Reworking a Small Binder for a Staphylococcal Hydrolase

The target is a haloacid dehalogenase-like hydrolase from Staphylococcus aureus, shown here as a sequence that may be only one domain of it.

Target sequence: MNVFLKLIGLEGVKEALIDLKAKGYQLGIVTSDTKKGVEQFLAHTNATSLFDLIISTEADAYEKPNPKVLSPLFEQYNVDPQKVAIVGDTANDMKTASNANLGMAIGVLTGIATKEELHEADIILNSAADILEALI

The binder is a 66-residue miniprotein.

Starting design: MIIVDRDDPYDIVINEDEDTVEYYRRDAADDPDAPPTGSFFRKGGDREEILREAREQLEKIREFFQ

This is the structural model for those sequences.
């Protein structure tokens, strides 16, 4: 999951994330920013408690779309990749999902990517705020 | 060309200009200018293949978030 989605679509997105947690989903962040920077952002937006896992790749030898950026998720949790969704606004986010054999790749149009750049997504939404509406 | 499937809880629309399949919840907004609930790039060639693919994709999404 890309931290940028939370920055751009935070209005309305926070409510969708609260609803996802209420339904029993675990939420994580995967970012190239520092972990401290993400934690500061979450504190400023009162969203810290929404996220069970923060993966910062800033110091790693790997970057998206290398699936190893998700290694902390699979090392810390015994989760089937087919039960994992990524929400992202770049082609690299979609490619990361494919390379990691994730169950769901959700592209969002709140970033700089064109719709065509998200062509590998299982579904493209206008915003992460729409995830629950799209489920019904 | 726009094709609407009326057998599901969603209206399925084919956007030939963008080469995408778009869907709308039937109980959603009455706003004719509202964007689709979601979309994905189609892979099928003829109308029956496109609609089958769209239903399979919507079912995949629904099952994942159940």
């Amino acid at each position: 999951m890309n931290v940028f989605l939370k920055l751009i679509g935070l209005e309305g997105v926070k409510e969708a994330l609260i609803d996802l947690k209420a339904k029993g989903y675990q939420l994580g962040i995967v970012t190239s920013d520092t972990k401290k920077g993400v934690e500061q952002f979450l504190a400023h937006t009162n969203a810290t408690s929404l996220f069970d896992l923060i993966i910062s790749t800033e110091a790693d030898a790997y970057e998206k779309p290398n699936p190893k950026v998700l290694s902390p998720l699979f090392e810390q949790y015994n989760v089937d990749p087919q039960k994992v969704a990524i929400v992202g606004d770049t082609a690299n986010d979609m490619k990361t999902a494919s390379n990691a054999n994730l169950g769901m790749a959700i592209g969002v149009l709140t970033g700089i990517a064109t719709k065509e750049e998200l062509h590998e997504a299982d579904i493209i939404l206008n915003s992460a705020a729409d995830i629950l509406e799209a489920l019904i | 060309m726009i094709i609407v499937d009326r057998d599901d809880p969603y209206d399925i629309v084919i956007n030939e200009d963008e080469d995408t399949v778009e869907y709308y919840r039937r109980d959603a907004a009455d706003d004719p200018d509202a964007p689709p609930t979601g979309s994905f790039f189609r892979k099928g060639g003829d109308r029956e293949e496109i609609l089958r693919e769209a239903r399979e994709q919507l079912e995949k999404i629904r099952e994942f978030f159940q």

How does this design sit in its predicted complex? Two parts of it do most of the touching. In its strands, Ser39 pairs backbone to backbone with target Ile124 and hydrogen-bonds to target Lys115, while Phe41 lies against target Lys115, Glu116, His119 and Ile124. Nearby, binder Glu18 forms a salt bridge with the same lysine. In its helix, Ile61, Phe64 and Phe65 cover a greasy area around target Met104, and Gln57 and Lys60 both reach target Asp122.

Structures and verdicts alike are computed; nothing here has been measured at the bench. Each design starts from the best design so far, and its replacements are kept only if the model ranks it higher.

1. What happens if a strand glycine becomes a charged residue while a helix glutamine becomes a histidine? The design is G38E + Q57H. Gly38 only grazes target Ile123, Ile124 and Leu125; Gln57 hydrogen-bonds to the backbone of target Asp122.
Result: the pair is computed to be unfavorable, and neither new side chain is placed with confidence. Glu38 would bring a charge to a greasy stretch of the target, which may be part of the trouble, but the two replacements can't be separated.

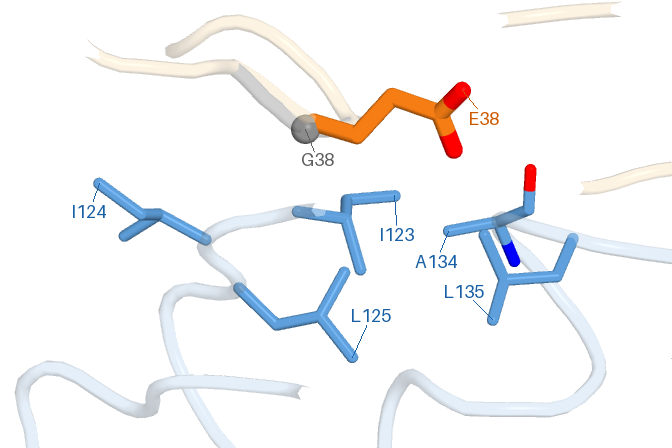
Close-up of G38E beside target Ile123, Ile124, Leu125, Ala134 and Leu135, with the old side chain in gray, the new one in orange and the target's residues in blue. In every panel, a dashed line is a polar contact in that particular model; a bond that most other predictions lack is treated as absent in the text.

2. Can a smaller greasy side chain stand in for a phenylalanine? In F64I, the helix residue being replaced lies across target Lys83, Val84, Ala85, Gly103 and Met104.
Result: this design is less likely to bind, by the model, which finds no dependable position for Ile64. Isoleucine is still hydrophobic, so the likely loss is the size and flat ring of phenylalanine.

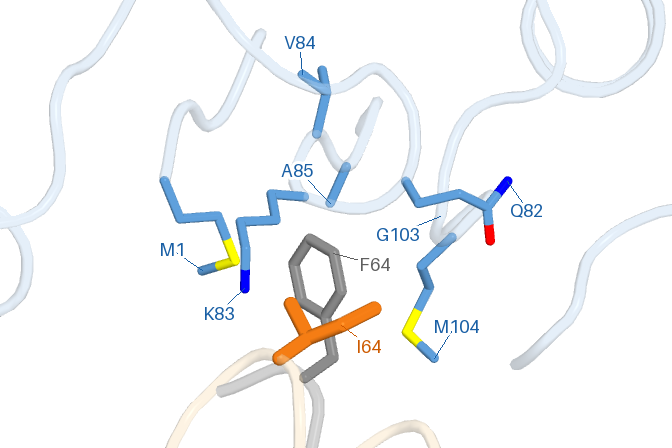
Close-up of F64I with target Met1, Gln82, Lys83, Val84, Ala85, Gly103 and Met104.

3. Does target Lys115 have room for another acidic partner? The design T20D + E22Y changes two residues of strand 3, Thr20 and Glu22, each of which makes only slight contact with that lysine.
Result: the model sees no real difference. Asp20 does form a salt bridge with Lys115, but binder Glu18 loses its own, and Tyr22 touches the lysine as lightly as Glu22 did. One salt bridge seems to have been traded for another.

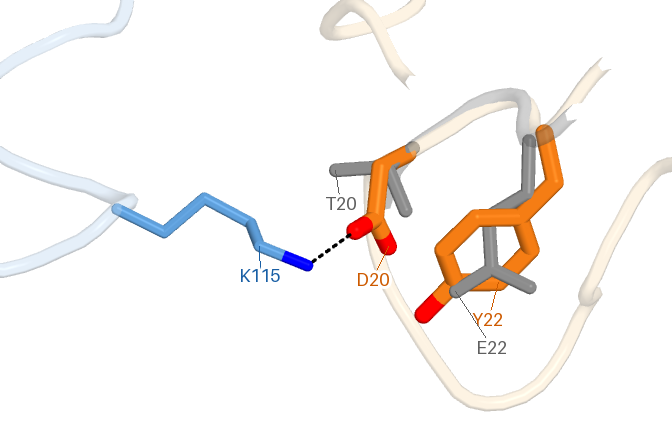
Close-up of T20D and E22Y with target Lys115.

4. What if position 20 turns greasy instead? The design T20I + R62S replaces Thr20, at the edge of target Lys115, and Arg62, a helix residue with no steady contact to the target.
Result: again the prediction is level with the best design so far. Ile20 still only brushes Lys115, and Ser62 touches nothing steadily. Glu18 and Ser39 both lose their bonds to Lys115, and Phe65 no longer reaches target Ile106. The contacts don't explain why those losses cost nothing.

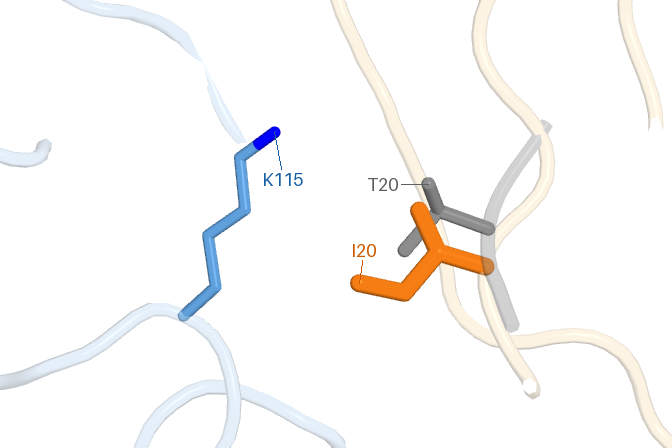
Close-up of T20I with target Lys115.

5. Can two contact residues be exchanged for close relatives? The design F41Y + K60R adds a hydroxyl to the ring on strand 4, which rests on target Lys115, Glu116, His119 and Ile124, and swaps one basic helix residue for another. Lys60 holds a salt bridge with target Asp122.
Result: together the replacements are computed to be favorable, and both are carried forward. Tyr41 keeps Lys115, Glu116 and His119 but gives up Ile124, while Arg60 keeps the salt bridge. A polar hydroxyl may suit that charged surface, though this design alone can't say which replacement helps.

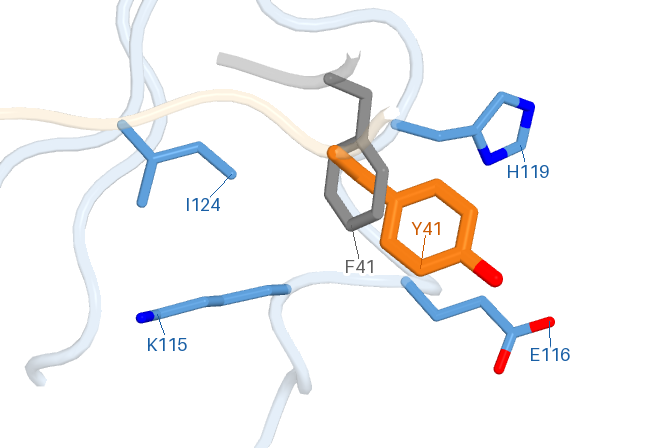
Close-up of F41Y with target Lys115, Glu116, His119 and Ile124.

6. Which of those two matters? Y41F restores the phenylalanine and leaves Arg60 in place. Tyr41 now rests on target Lys115, Glu116 and His119.
Result: the design is less likely to bind, by the model, so the tyrosine is expected to help in its own right. Phe41 even regains Ile124, and hydrogen bonds appear elsewhere, yet the ranking falls. The hydroxyl's polarity beside charged residues is the plausible difference.

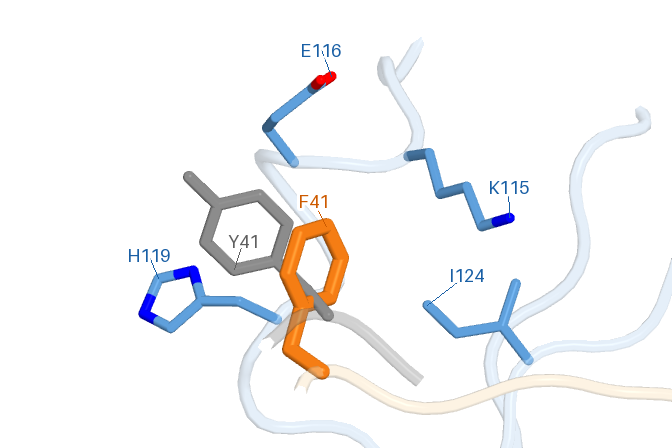
Close-up of Y41F with target Lys115, Glu116, His119 and Ile124.

7. How much does the helix depend on its phenylalanine at 64? F64S leaves a small polar side chain where the ring covers target Lys83, Val84, Ala85, Gly103 and Met104.
Result: computed to be strongly unfavorable. Ser64 has no trustworthy placement, and it is probably too small and too polar to replace what the ring covers.

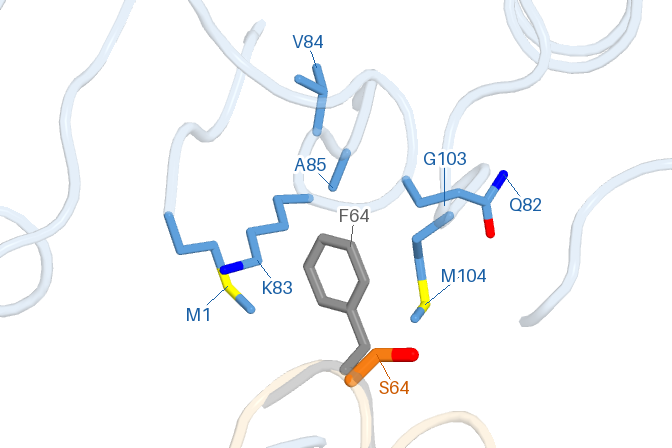
Close-up of F64S with target Met1, Gln82, Lys83, Val84, Ala85, Gly103 and Met104.

8. Would a greasy residue at 39 work, with lysine back at 60? The design is S39V + R60K. Ser39 pairs through its backbone with target Ile124, and Arg60 bridges to target Asp122.
Result: about even, by the model. Val39 keeps the backbone pairing and leans on Lys115; Lys60 keeps the salt bridge and adds contact with Met104. Tyr41 and Phe65 gain contacts as well, so a longer list of contacts doesn't guarantee a better prediction.

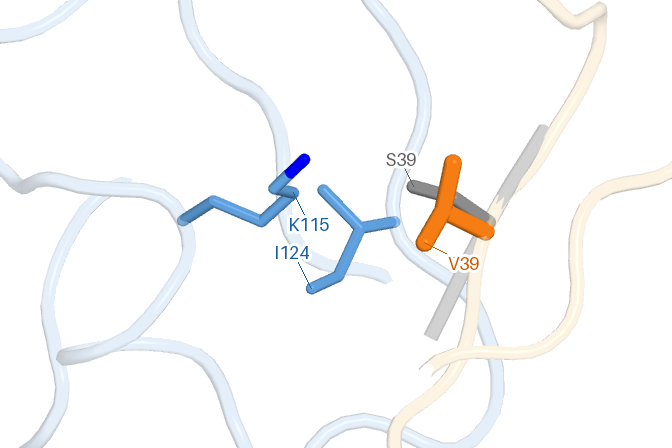
Close-up of S39V with target Lys115 and Ile124.

9. What if the charge at 60 is removed altogether? The design Y41F + R60A takes away the tyrosine on target Lys115, Glu116 and His119, and the arginine paired with target Asp122.
Result: this one is computed to be unfavorable. Phe41 again reaches Ile124, but Ala60 has no steady contact, having no charge to offer Asp122. Since Y41F alone was also predicted to be worse, the share due to Ala60 stays unknown.

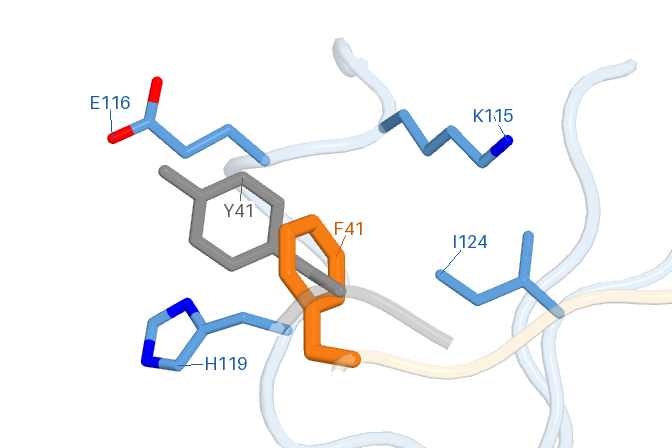
Close-up of Y41F, from the design that also carries R60A, with target Lys115, Glu116, His119 and Ile124.

10. Can a long, charged side chain fill the place of Phe64? F64R tests it against the same target group: Lys83, Val84, Ala85, Gly103 and Met104.
Result: less likely to bind, by the model. Arg64 is placed, and it hydrogen-bonds to target Gln82 while still lying on Gly103 and Met104. It loses Lys83, Val84 and Ala85, however, and a positive charge is probably a poor exchange for a greasy ring here.

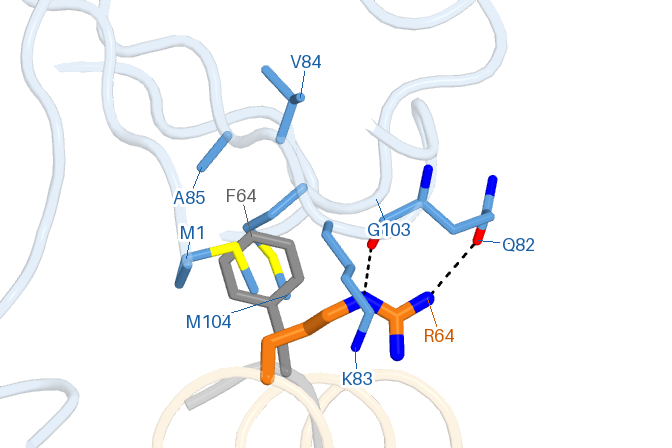
Close-up of F64R with target Met1, Gln82, Lys83, Val84, Ala85, Gly103 and Met104.

11. Could a large ring in the loop make up for losing one on the strand? The design is P35W + Y41N. Pro35 makes only glancing contact with target Asn126, whereas Tyr41 rests on target Lys115, Glu116 and His119.
Result: the pair is computed to be strongly unfavorable, with no reliable position for either newcomer. Asn41 is polar but has no aromatic ring, which may count against it; the part played by Trp35 can't be told apart.

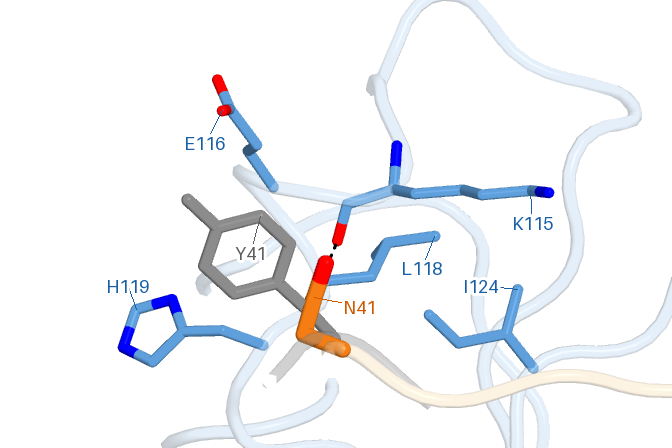
Close-up of Y41N with target Lys115, Glu116, Leu118, His119 and Ile124.

12. What does a longer polar side chain do at 39? The design S39Q + F40Y replaces Ser39, which pairs through its backbone with target Ile124, and Phe40, which lightly touches target Asp122 and Ile124.
Result: more likely to bind, by the model, and both replacements join the best design so far. Gln39 keeps the backbone pairing, hydrogen-bonds to Lys115 and lies against Lys115 and Ile124. Tyr40 touches what Phe40 did. The new contacts point toward Gln39, but the replacements weren't tried apart.

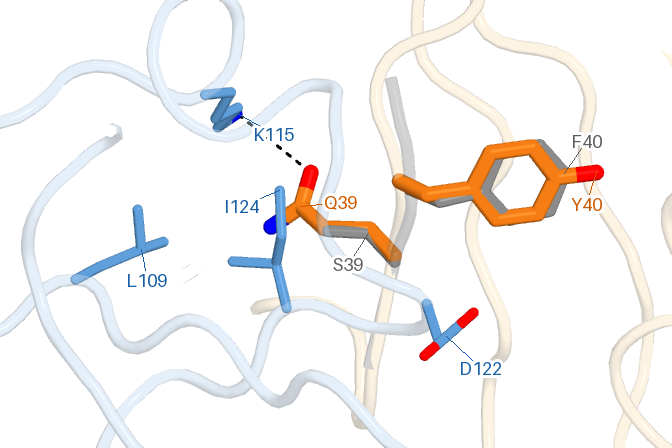
Close-up of S39Q and F40Y with target Leu109, Lys115, Asp122 and Ile124.

13. Do polar side chains serve at both 41 and 61? The design Y41K + I61T replaces the tyrosine on target Lys115, Glu116 and His119, and a helix isoleucine packed against target Met104, Ile123 and Leu135.
Result: a large predicted loss, with neither new residue confidently placed. Lys41 would bring a positive charge near Lys115, and Thr61 is smaller and more polar than isoleucine. Either could be at fault.

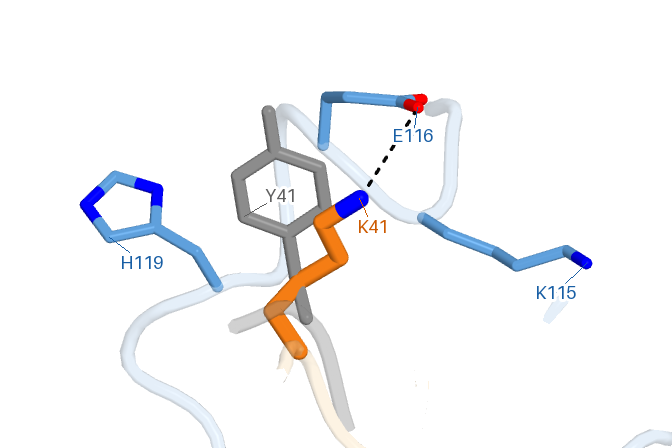
Close-up of Y41K with target Lys115, Glu116 and His119.

14. What if the greasy and polar roles are switched? The design Q39L + I61R removes the glutamine bonded to target Lys115 and puts a charge where Ile61 meets target Met104, Ile123 and Leu135.
Result: computed to be strongly unfavorable. Leu39 keeps Ile124 but loses Lys115; Arg61 keeps Met104 and Ile123 but loses Leu135. Gln57 also lets go of Asp122. A charge among greasy residues is a likely contributor, though the blame can't be divided.

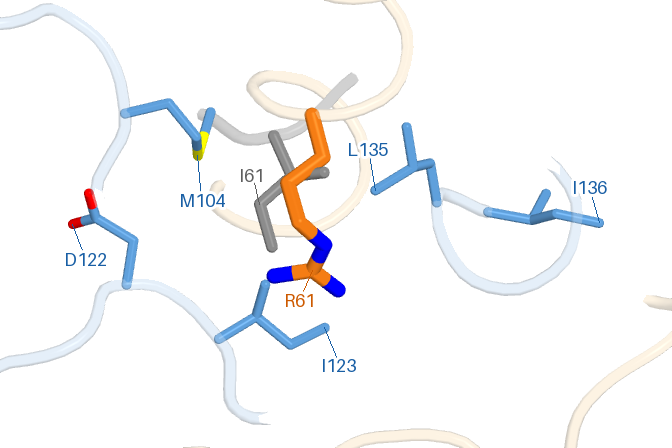
Close-up of I61R with target Met104, Asp122, Ile123, Leu135 and Ile136.

15. Is there room for one small addition at 38? G38A gives a side chain to the glycine that skims target Ile123, Ile124 and Leu125.
Result: computed to be favorable, and Ala38 is carried forward. It now packs against Ile123. A small, greasy side chain probably suits these greasy neighbors, and as the only replacement it can take the credit.

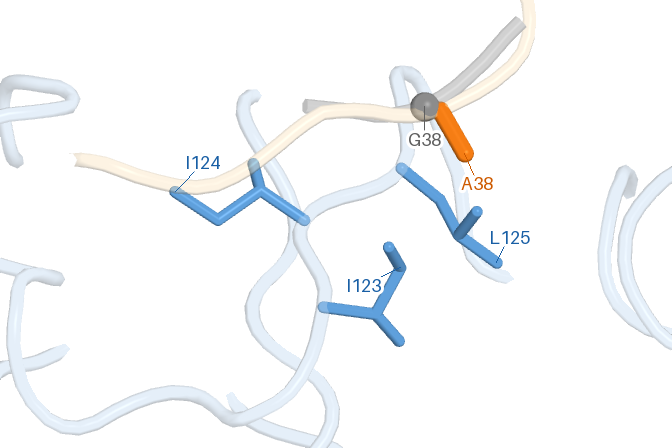
Close-up of G38A with target Ile123, Ile124 and Leu125.

16. Would the neighboring threonine do better as a valine? T37V replaces a strand residue that packs against target Ala134.
Result: no meaningful change is predicted. Val37 touches Ala134 and Leu125 only lightly, and Pro35 loses its contact with Asn126. The two side chains are similar in size, which may be why so little changes.

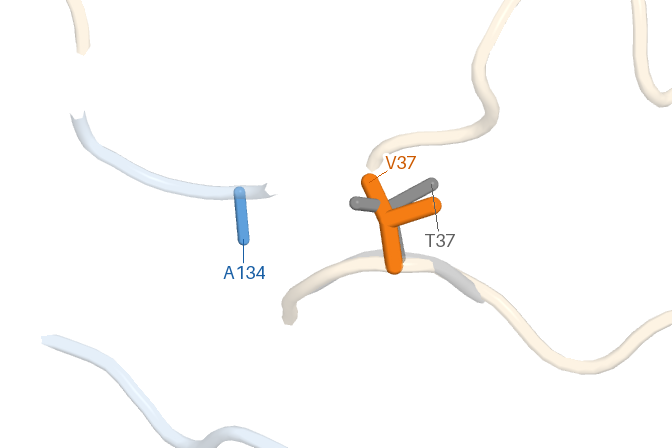
Close-up of T37V with target Ala134.

17. Can the end of the helix carry a charge? The design Y41F + F65K replaces the tyrosine on target Lys115, Glu116 and His119, and a phenylalanine packed on target Tyr25, Leu135 and Ile136.
Result: far less likely to bind, by the model. Phe41 regains Ile124, but Lys65 only grazes Asn2, Tyr25, Leu135 and Ile136, and its backbone hydrogen bond to Tyr25 is gone. Y41F alone was predicted to be worse, but not by this much, so the charged Lys65 probably adds to the loss.

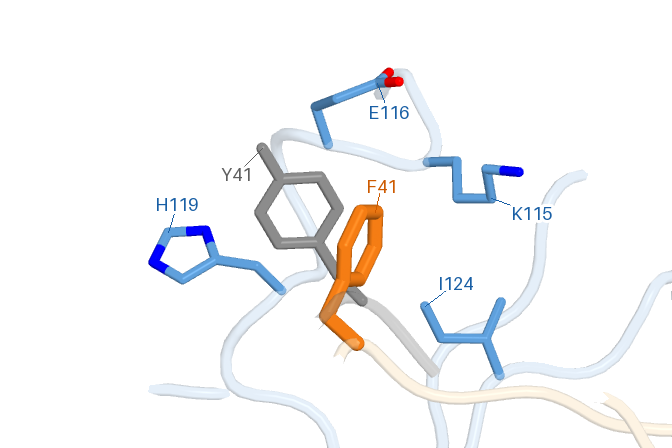
Close-up of Y41F, from the design that also carries F65K, with target Lys115, Glu116, His119 and Ile124.

18. Does the length of the side chain at 39 matter? Q39N keeps the amide group but shortens the chain. Gln39 hydrogen-bonds to target Lys115 and packs on Lys115 and Ile124.
Result: computed to be unfavorable. Asn39 retains the packing and the backbone pairing with Ile124, but not the hydrogen bond to Lys115. The shorter side chain probably can't make that bond.

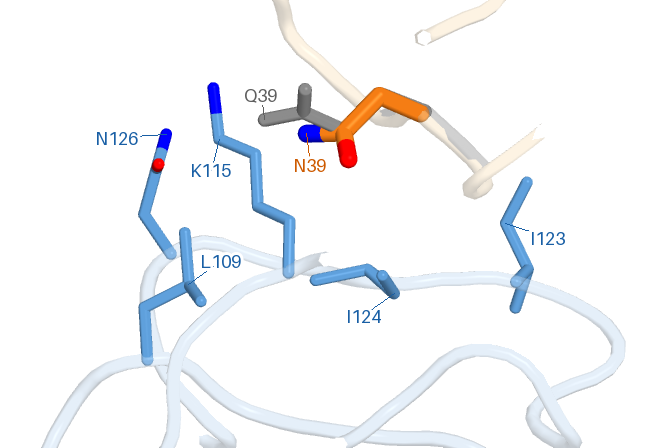
Close-up of Q39N with target Leu109, Lys115, Ile123, Ile124 and Asn126.

The overall best is therefore the design that carries G38A + S39Q + F40Y + F41Y + K60R, and the model ranks it far ahead of the starting design.

Final design: MIIVDRDDPYDIVINEDEDTVEYYRRDAADDPDAPPTAQYYRKGGDREEILREAREQLERIREFFQ

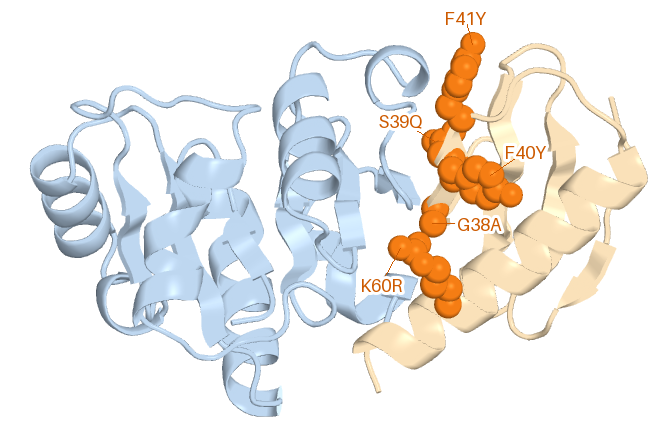
The whole final complex, with the target in pale blue, the binder in pale orange and the side chains that differ from the start as orange spheres.

What does this target want from a binder? The predictions favor a greasy helix face set against a polar, lysine-seeking strand. On the helix, position 64 wants a large aromatic: isoleucine, serine and arginine, each tried alone, are all predicted to be worse than phenylalanine. Positions 61 and 65 appear to want greasy side chains too, since polar or charged ones appear only in designs with large predicted losses, though always beside a second replacement. Position 60 faces target Asp122, where a basic residue makes sense; arginine and lysine were never compared on their own.

On the strand, position 41 favors tyrosine over phenylalanine in a direct comparison, next to target Lys115, Glu116 and His119. Position 39 favors glutamine, long enough to bond with Lys115, over the shorter asparagine. Position 38 favors alanine over glycine, while glutamate there was tried only alongside Q57H and fared worse. Positions 20 and 37 look tolerant of the few changes tried.

The main things to avoid, as far as the model can tell, are charges or small polar groups where the helix meets greasy target residues, and judging a design by how many contacts it gains.